# Mutating a nanobody against a DUF4325 domain-containing protein

The target was a DUF4325 domain-containing protein from unclassified Bdellovibrionales.

Target sequence: MKILMMNKYGSVLTGREFGKDTMEKIARNIEYPVCLDFLGVNSLGSSFADEVIIPIAKNQQNKITVQNVKTAVWDCLQDVATDGGIEIDRSIT

Starting nanobody, numbered sequentially along the chain: QVQLVETGGGSVQAGDSLTLSCAASERIPRLYALGWYRQVPGKEREPVAALIVRDGSTNYADSVEGRFTISRDNAKNTMYLRMSSLKPEDTAVYYCAAYEAENELHVTQYWGQGTQVTVSS

Predicted complex (target, then binder):
Amino acid sequence: MKILMMNKYGSVLTGREFGKDTMEKIARNIEYPVCLDFLGVNSLGSSFADEVIIPIAKNQQNKITVQNVKTAVWDCLQDVATDGGIEIDRSIT
Amino acid sequence: QVQLVETGGGSVQAGDSLTLSCAASERIPRLYALGWYRQVPGKEREPVAALIVRDGSTNYADSVEGRFTISRDNAKNTMYLRMSSLKPEDTAVYYCAAYEAENELHVTQYWGQGTQVTVSS
């Protein structure tokens, strides 16, 4: 499983347009399946997550693994996953 | 292939300090991040501490913040976990991990084989 480091895009990941722009960059080179690592990410917005996390999960059977998530980031991810109909797990692999 | 070897584990008493070392068999080009993880038998491995090489920023699990410090020595290809004020609940197998940038998007993760830390009351 490949690992994608989200802090490459900043410590504050918010906004729908930023999410769309980020996903365009990711989509060019992404190799599924991926695990997302949130080390150094202090804030995650639901609009950003809608545009990035949901499309990634949908390209890997509606399931995604995340790691190194702070509580606030994890809470956001769980809400987005529930609303988007994807399964999300925390793991280290 | 890069090999990671943890050392410095052992048995100590609550309140003691212990420093773990993780040596890489060779320099990791494009090193992105370093981490320490721990596992209690029957539970999932959990993150303890991580260091992003680019800016030196660190992240710690809530249960160890203020007590544990991750650091590295570039010249020796070695990272460390200094553990102070140890508690019985810190008892676990500790693993080091390194993240090497594979391309502009992905990393390759390397794992050590683990070292036991046991903290008695």

All structures and outcomes here were predicted by computation, and none was checked at the bench.

## 1. Aspartate in place of His106

Relative to the starting parent, aspartate in place of His106 weakened the predicted association with the target. This CDR3 histidine had rested against target Lys2, Ile30 and Glu31 and hydrogen-bonded to the Glu31 backbone. The variant could not be placed reliably, though losing a ring and bringing negative charge near Glu31 were both plausible costs.

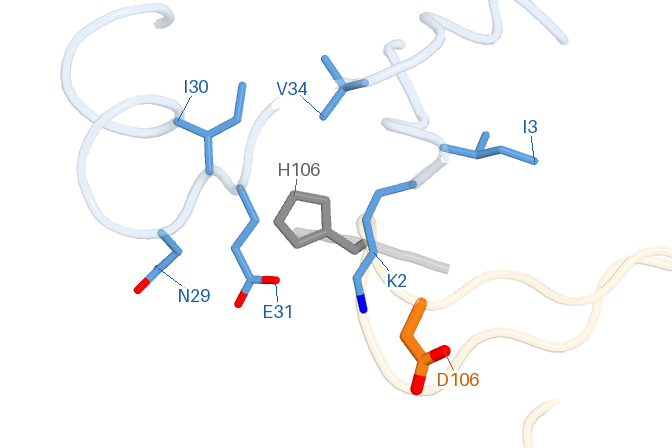
Aspartate (orange) in place of His106 (gray), with target residues in blue, including Lys2, Ile30 and Glu31. Dashes in these pictures mark polar contacts in a single prediction; the text goes by what most predictions agree on, which may be fewer bonds.

## 2. Tyrosine in place of His106

With tyrosine in place of His106, the modelled complex was more stable, and this variant became the parent. Tyrosine kept the contact with target Lys2 and the bond to the Glu31 backbone, while its packing shifted from Ile30 and Glu31 to Val34. The larger ring probably suited that hydrophobic side chain.

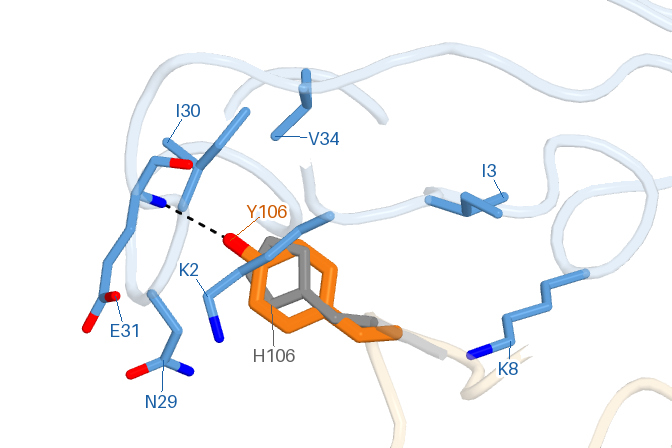
Tyrosine in place of His106, near target Lys2, Glu31 and Val34.

## 3. Tyrosine in place of Ala50

Tyrosine in place of Ala50 made a binder predicted to be equivalent to the parent. The CDR2 alanine had touched target Leu39, and the ring also reached Gly40. Changes elsewhere may have cancelled out: binder Tyr99 gained contact with target Leu39, for example, while binder Ile52 lost it.

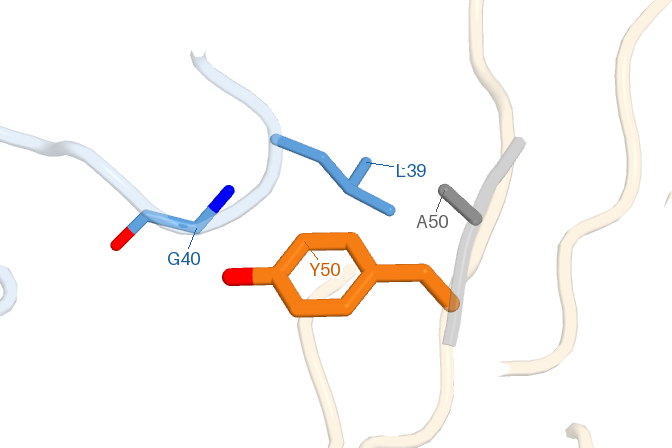
Tyrosine in place of Ala50, beside target Leu39 and Gly40.

## 4. Glutamate in place of Asn103

Glutamate in place of Asn103 left the computed interaction essentially alone. The CDR3 asparagine had made a backbone hydrogen bond to target Lys8, whereas glutamate found no lasting partner. A new bond from binder Arg54 to the backbone of target Asn7 may have offset this and some lost packing.

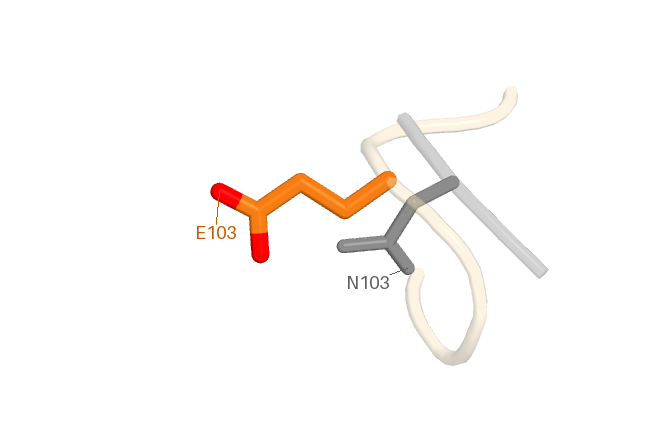
Glutamate in place of Asn103, with no target residue close enough to draw.

## 5. Aspartate in place of Asn103

With aspartate in place of Asn103, the binder was expected to grip about as tightly as the parent. The backbone hydrogen bond to target Lys8 survived. Since both acidic replacements were neutral, the side chain here seemed to contribute little.

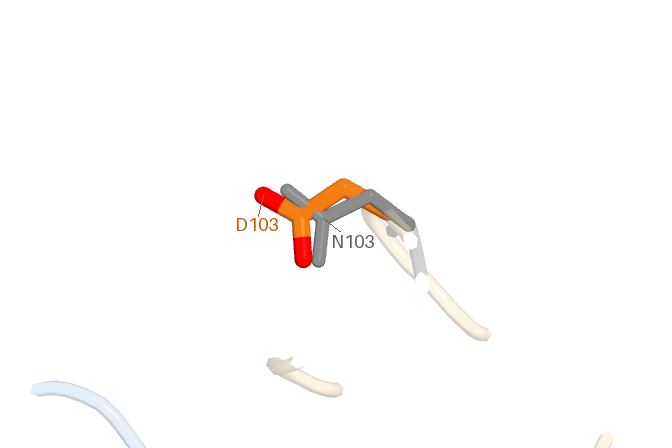
Aspartate in place of Asn103, with no target residue within drawing range.

## 6. Threonine in place of Tyr106

Computationally, the binder carrying threonine in place of Tyr106 bound unfavorably compared with the parent. No dependable bound arrangement emerged. A short, branched side chain presumably could not span target Lys2 and Val34 as the ring had.

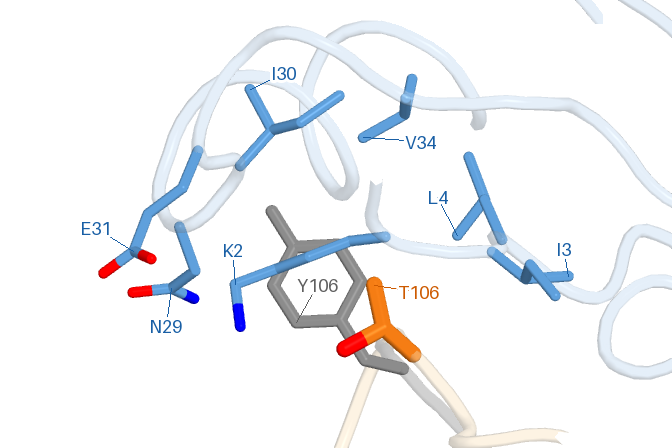
Threonine in place of Tyr106, shown with target Lys2, Glu31 and Val34.

## 7. Isoleucine in place of Gln109

Isoleucine in place of Gln109 did not appreciably alter the predicted association. Both residues lay against target Ile3, so extra hydrophobicity at this CDR3 position apparently bought nothing.

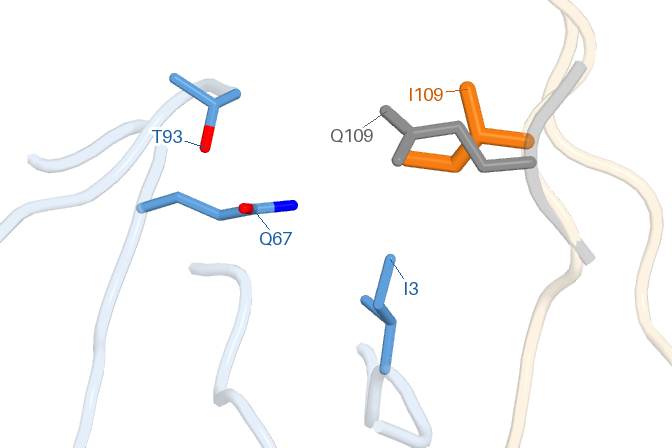
Isoleucine in place of Gln109, near target Ile3, Gln67 and Thr93.

## 8. Glutamate in place of Tyr32

With glutamate in place of Tyr32, the modelled complex was about equally stable. The CDR1 tyrosine had leaned on target Met5 and Lys8 and hydrogen-bonded to Asn7, while glutamate only grazed Met5. Either the ring was worth little overall, or a new contact between binder Tyr99 and target Leu39 compensated.

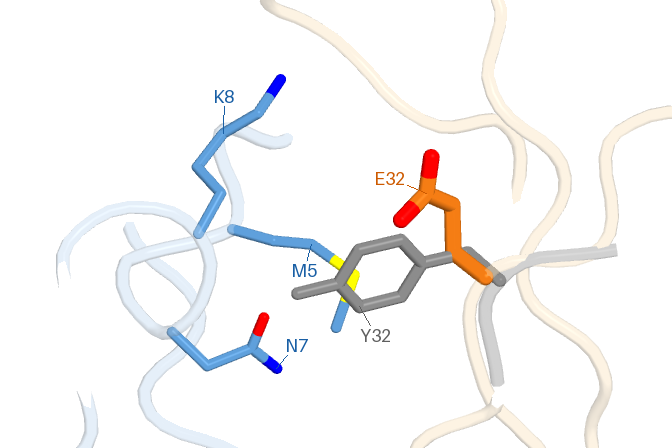
Glutamate in place of Tyr32, shown with target Met5, Asn7 and Lys8.

## 9. Glutamate in place of Tyr106

Relative to the parent, glutamate in place of Tyr106 made a poorer predicted binder. Tyrosine had covered target Lys2 and Val34, but the variant's binding geometry was uncertain. Any attraction to Lys2 was apparently no substitute for aromatic packing.

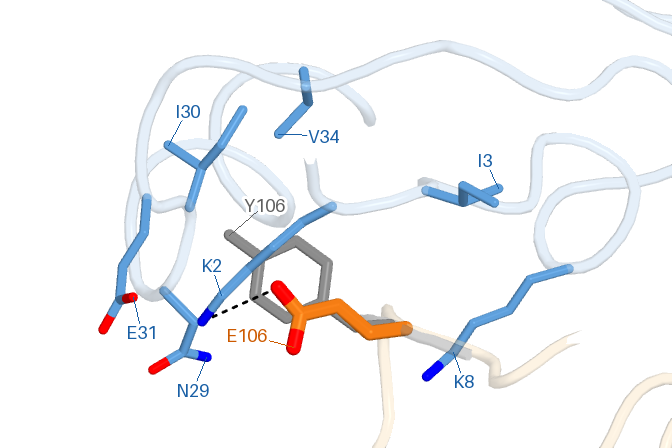
Glutamate in place of Tyr106, shown with target Lys2, Glu31 and Val34.

## 10. Asparagine in place of Tyr32

Asparagine in place of Tyr32 greatly strengthened the computed interaction, and it joined Tyr106 in the parent. Asparagine kept the hydrogen bond to target Asn7 without the packing against Met5 and Lys8. Binder Arg54 gained a bond to the Asn7 backbone, binder Tyr99 reached target Leu39, and framework contacts with target Ile92 were reshuffled.

A compact polar residue may have let the neighboring loops settle better. That would also fit the neutral result for glutamate, which shed the ring but gave up the hydrogen bond too.

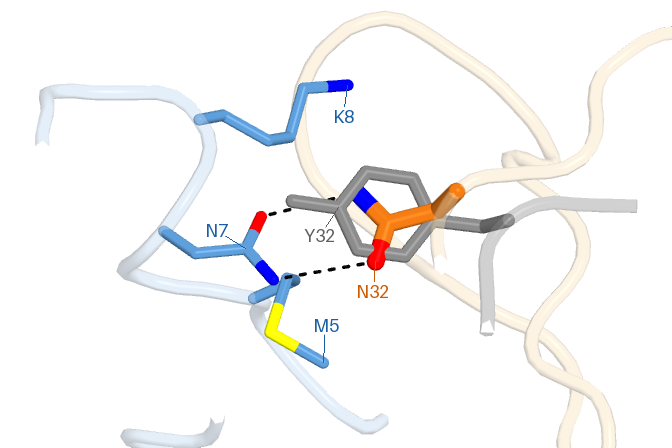
Asparagine in place of Tyr32, near target Met5, Asn7 and Lys8.

## 11. Phenylalanine in place of Asn59

With phenylalanine in place of Asn59, the binder was expected to hold the target more loosely than the parent did. This CDR2 mutation exchanged a hydrogen bond to target Lys70 for packing against Gly40 and Asn42. That polar surface probably offered a hydrophobic ring too little in return.

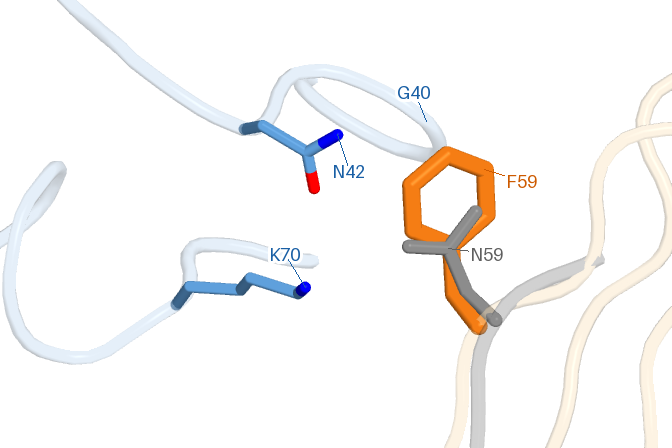
Phenylalanine in place of Asn59, near target Gly40, Asn42 and Lys70.

## 12. Proline in place of Ala101

Computationally, the variant with proline in place of Ala101 bound far less favorably than the parent. Alanine had only brushed target Lys8, and proline made no persistent contact. Further along CDR3, however, Asn103 lost its backbone bond to target Lys8, and Leu105 lost its backbone pairing with target Met5. Proline restricts backbone geometry and likely distorted the loop, outweighing binder Arg54's new contacts with Lys8.

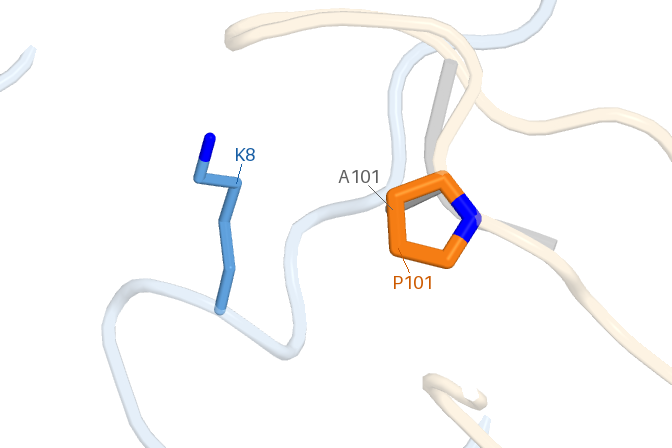
Proline in place of Ala101, shown with target Lys8.

## 13. Phenylalanine in place of Tyr106

Phenylalanine in place of Tyr106 left the predicted association about unchanged, and tyrosine stayed. The hydrogen bond to the backbone of target Glu31 disappeared, but the ring still met target Lys2, Leu4 and Val34 and added Ile3, Ile30 and Glu31. This suggested that the ring mattered more than the hydroxyl.

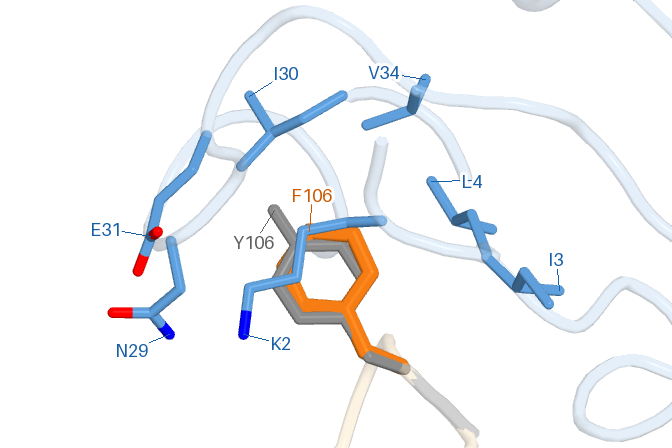
Phenylalanine in place of Tyr106, near target Lys2, Leu4, Glu31 and Val34.

## 14. Serine in place of Tyr99

With serine in place of Tyr99, the modelled complex was much less stable. This CDR3 tyrosine had bridged target Met5 and Leu39 while hydrogen-bonding to Asn68. The variant yielded no trustworthy structure, but serine was probably too short for either job, despite its hydroxyl.

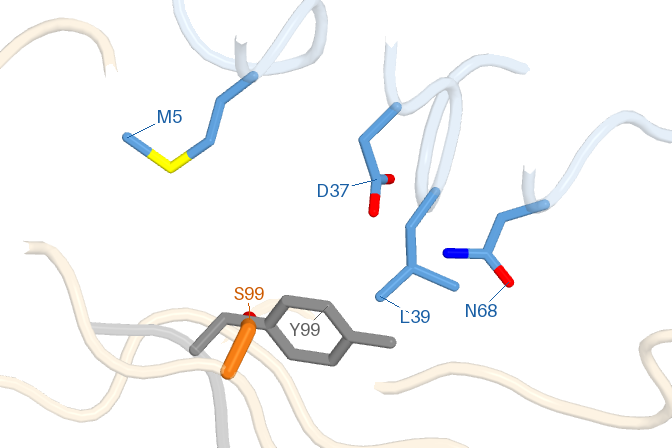
Serine in place of Tyr99, shown with target Met5, Leu39 and Asn68.

## 15. Glutamate in place of Ala50

Glutamate in place of Ala50 made a better predicted binder, which became the parent. It retained contact with target Leu39 and added a hydrogen bond to the Gly40 backbone and a salt bridge with Lys70. Binder Ala33 also reached Leu39. Matching these polar partners likely explained why glutamate helped where tyrosine's bulk had not.

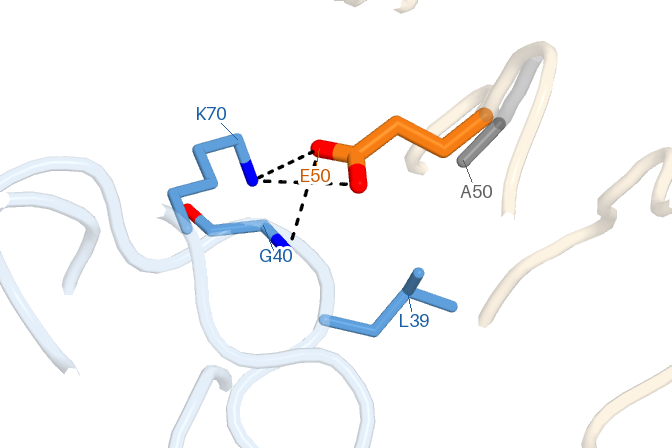
Glutamate in place of Ala50, near target Leu39, Gly40 and Lys70.

## 16. Phenylalanine in place of Asn32

Phenylalanine in place of Asn32 sharply weakened the computed interaction. The ring touched target Met5, Asn7 and Lys8 but could not supply the hydrogen bond to Asn7. Losses elsewhere included the backbone pairing of binder Leu105 with target Met5, suggesting that bulk here disturbed the seating of CDR3.

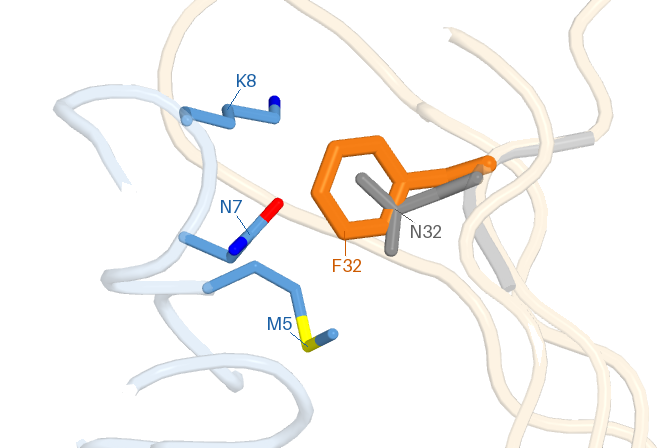
Phenylalanine in place of Asn32, near target Met5, Asn7 and Lys8.

## 17. Serine in place of Ile52

With serine in place of Ile52, the binder was expected to grip far more loosely than the parent. The CDR2 isoleucine had nestled against target Leu39 and Gly40. The variant's placement was too uncertain to read, but losing hydrophobic cover over Leu39 was a likely cause.

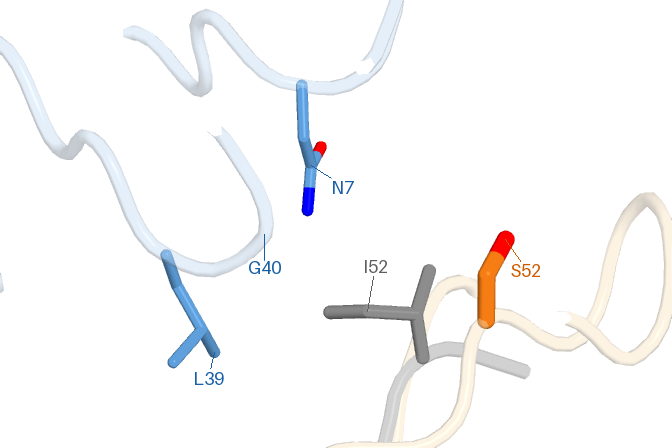
Serine in place of Ile52, shown with target Asn7, Leu39 and Gly40.

## The final design and what the predictions favored

The best design was variant 15, predicted to bind far better than the start, with a confidently modelled interface. It carried asparagine in place of Tyr32, glutamate in place of Ala50 and tyrosine in place of His106.

Final sequence: QVQLVETGGGSVQAGDSLTLSCAASERIPRLNALGWYRQVPGKEREPVAELIVRDGSTNYADSVEGRFTISRDNAKNTMYLRMSSLKPEDTAVYYCAAYEAENELYVTQYWGQGTQVTVSS

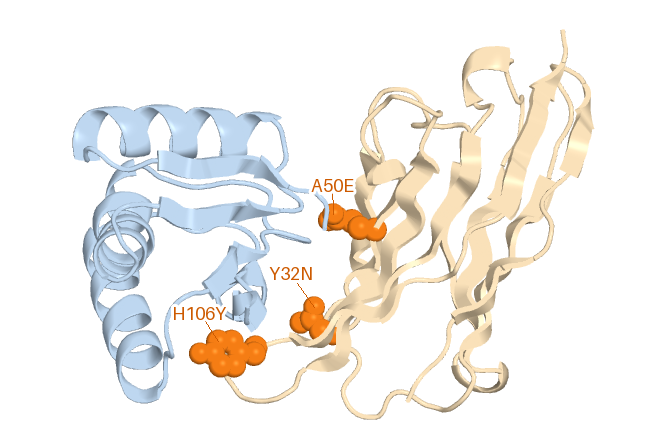
The final complex, with the target pale blue, the binder pale orange and side chains that differ from the start as orange spheres.

In the final model, binder Leu105 and Val107 paired backbone to backbone with the target strand at Met5 and Ile3. Around that pairing, the predictions favored three packing anchors: tyrosine or phenylalanine at binder position 106 against target Lys2, Leu4 and Val34; binder Tyr99 across target Met5 and Leu39; and binder Ile52 over Leu39. They also favored two well-matched polar residues, a compact asparagine at 32 for target Asn7 and a glutamate at 50 for target Gly40 and Lys70.

Binder positions 103 and 109 tolerated the mutations tried, without gain. The predictions argued against acidic or small residues at 106, serine at 52 or 99, phenylalanine at the hydrogen-bonding positions 32 and 59, and proline at 101, where a residue with almost no target contact still appeared to matter for the shape of CDR3.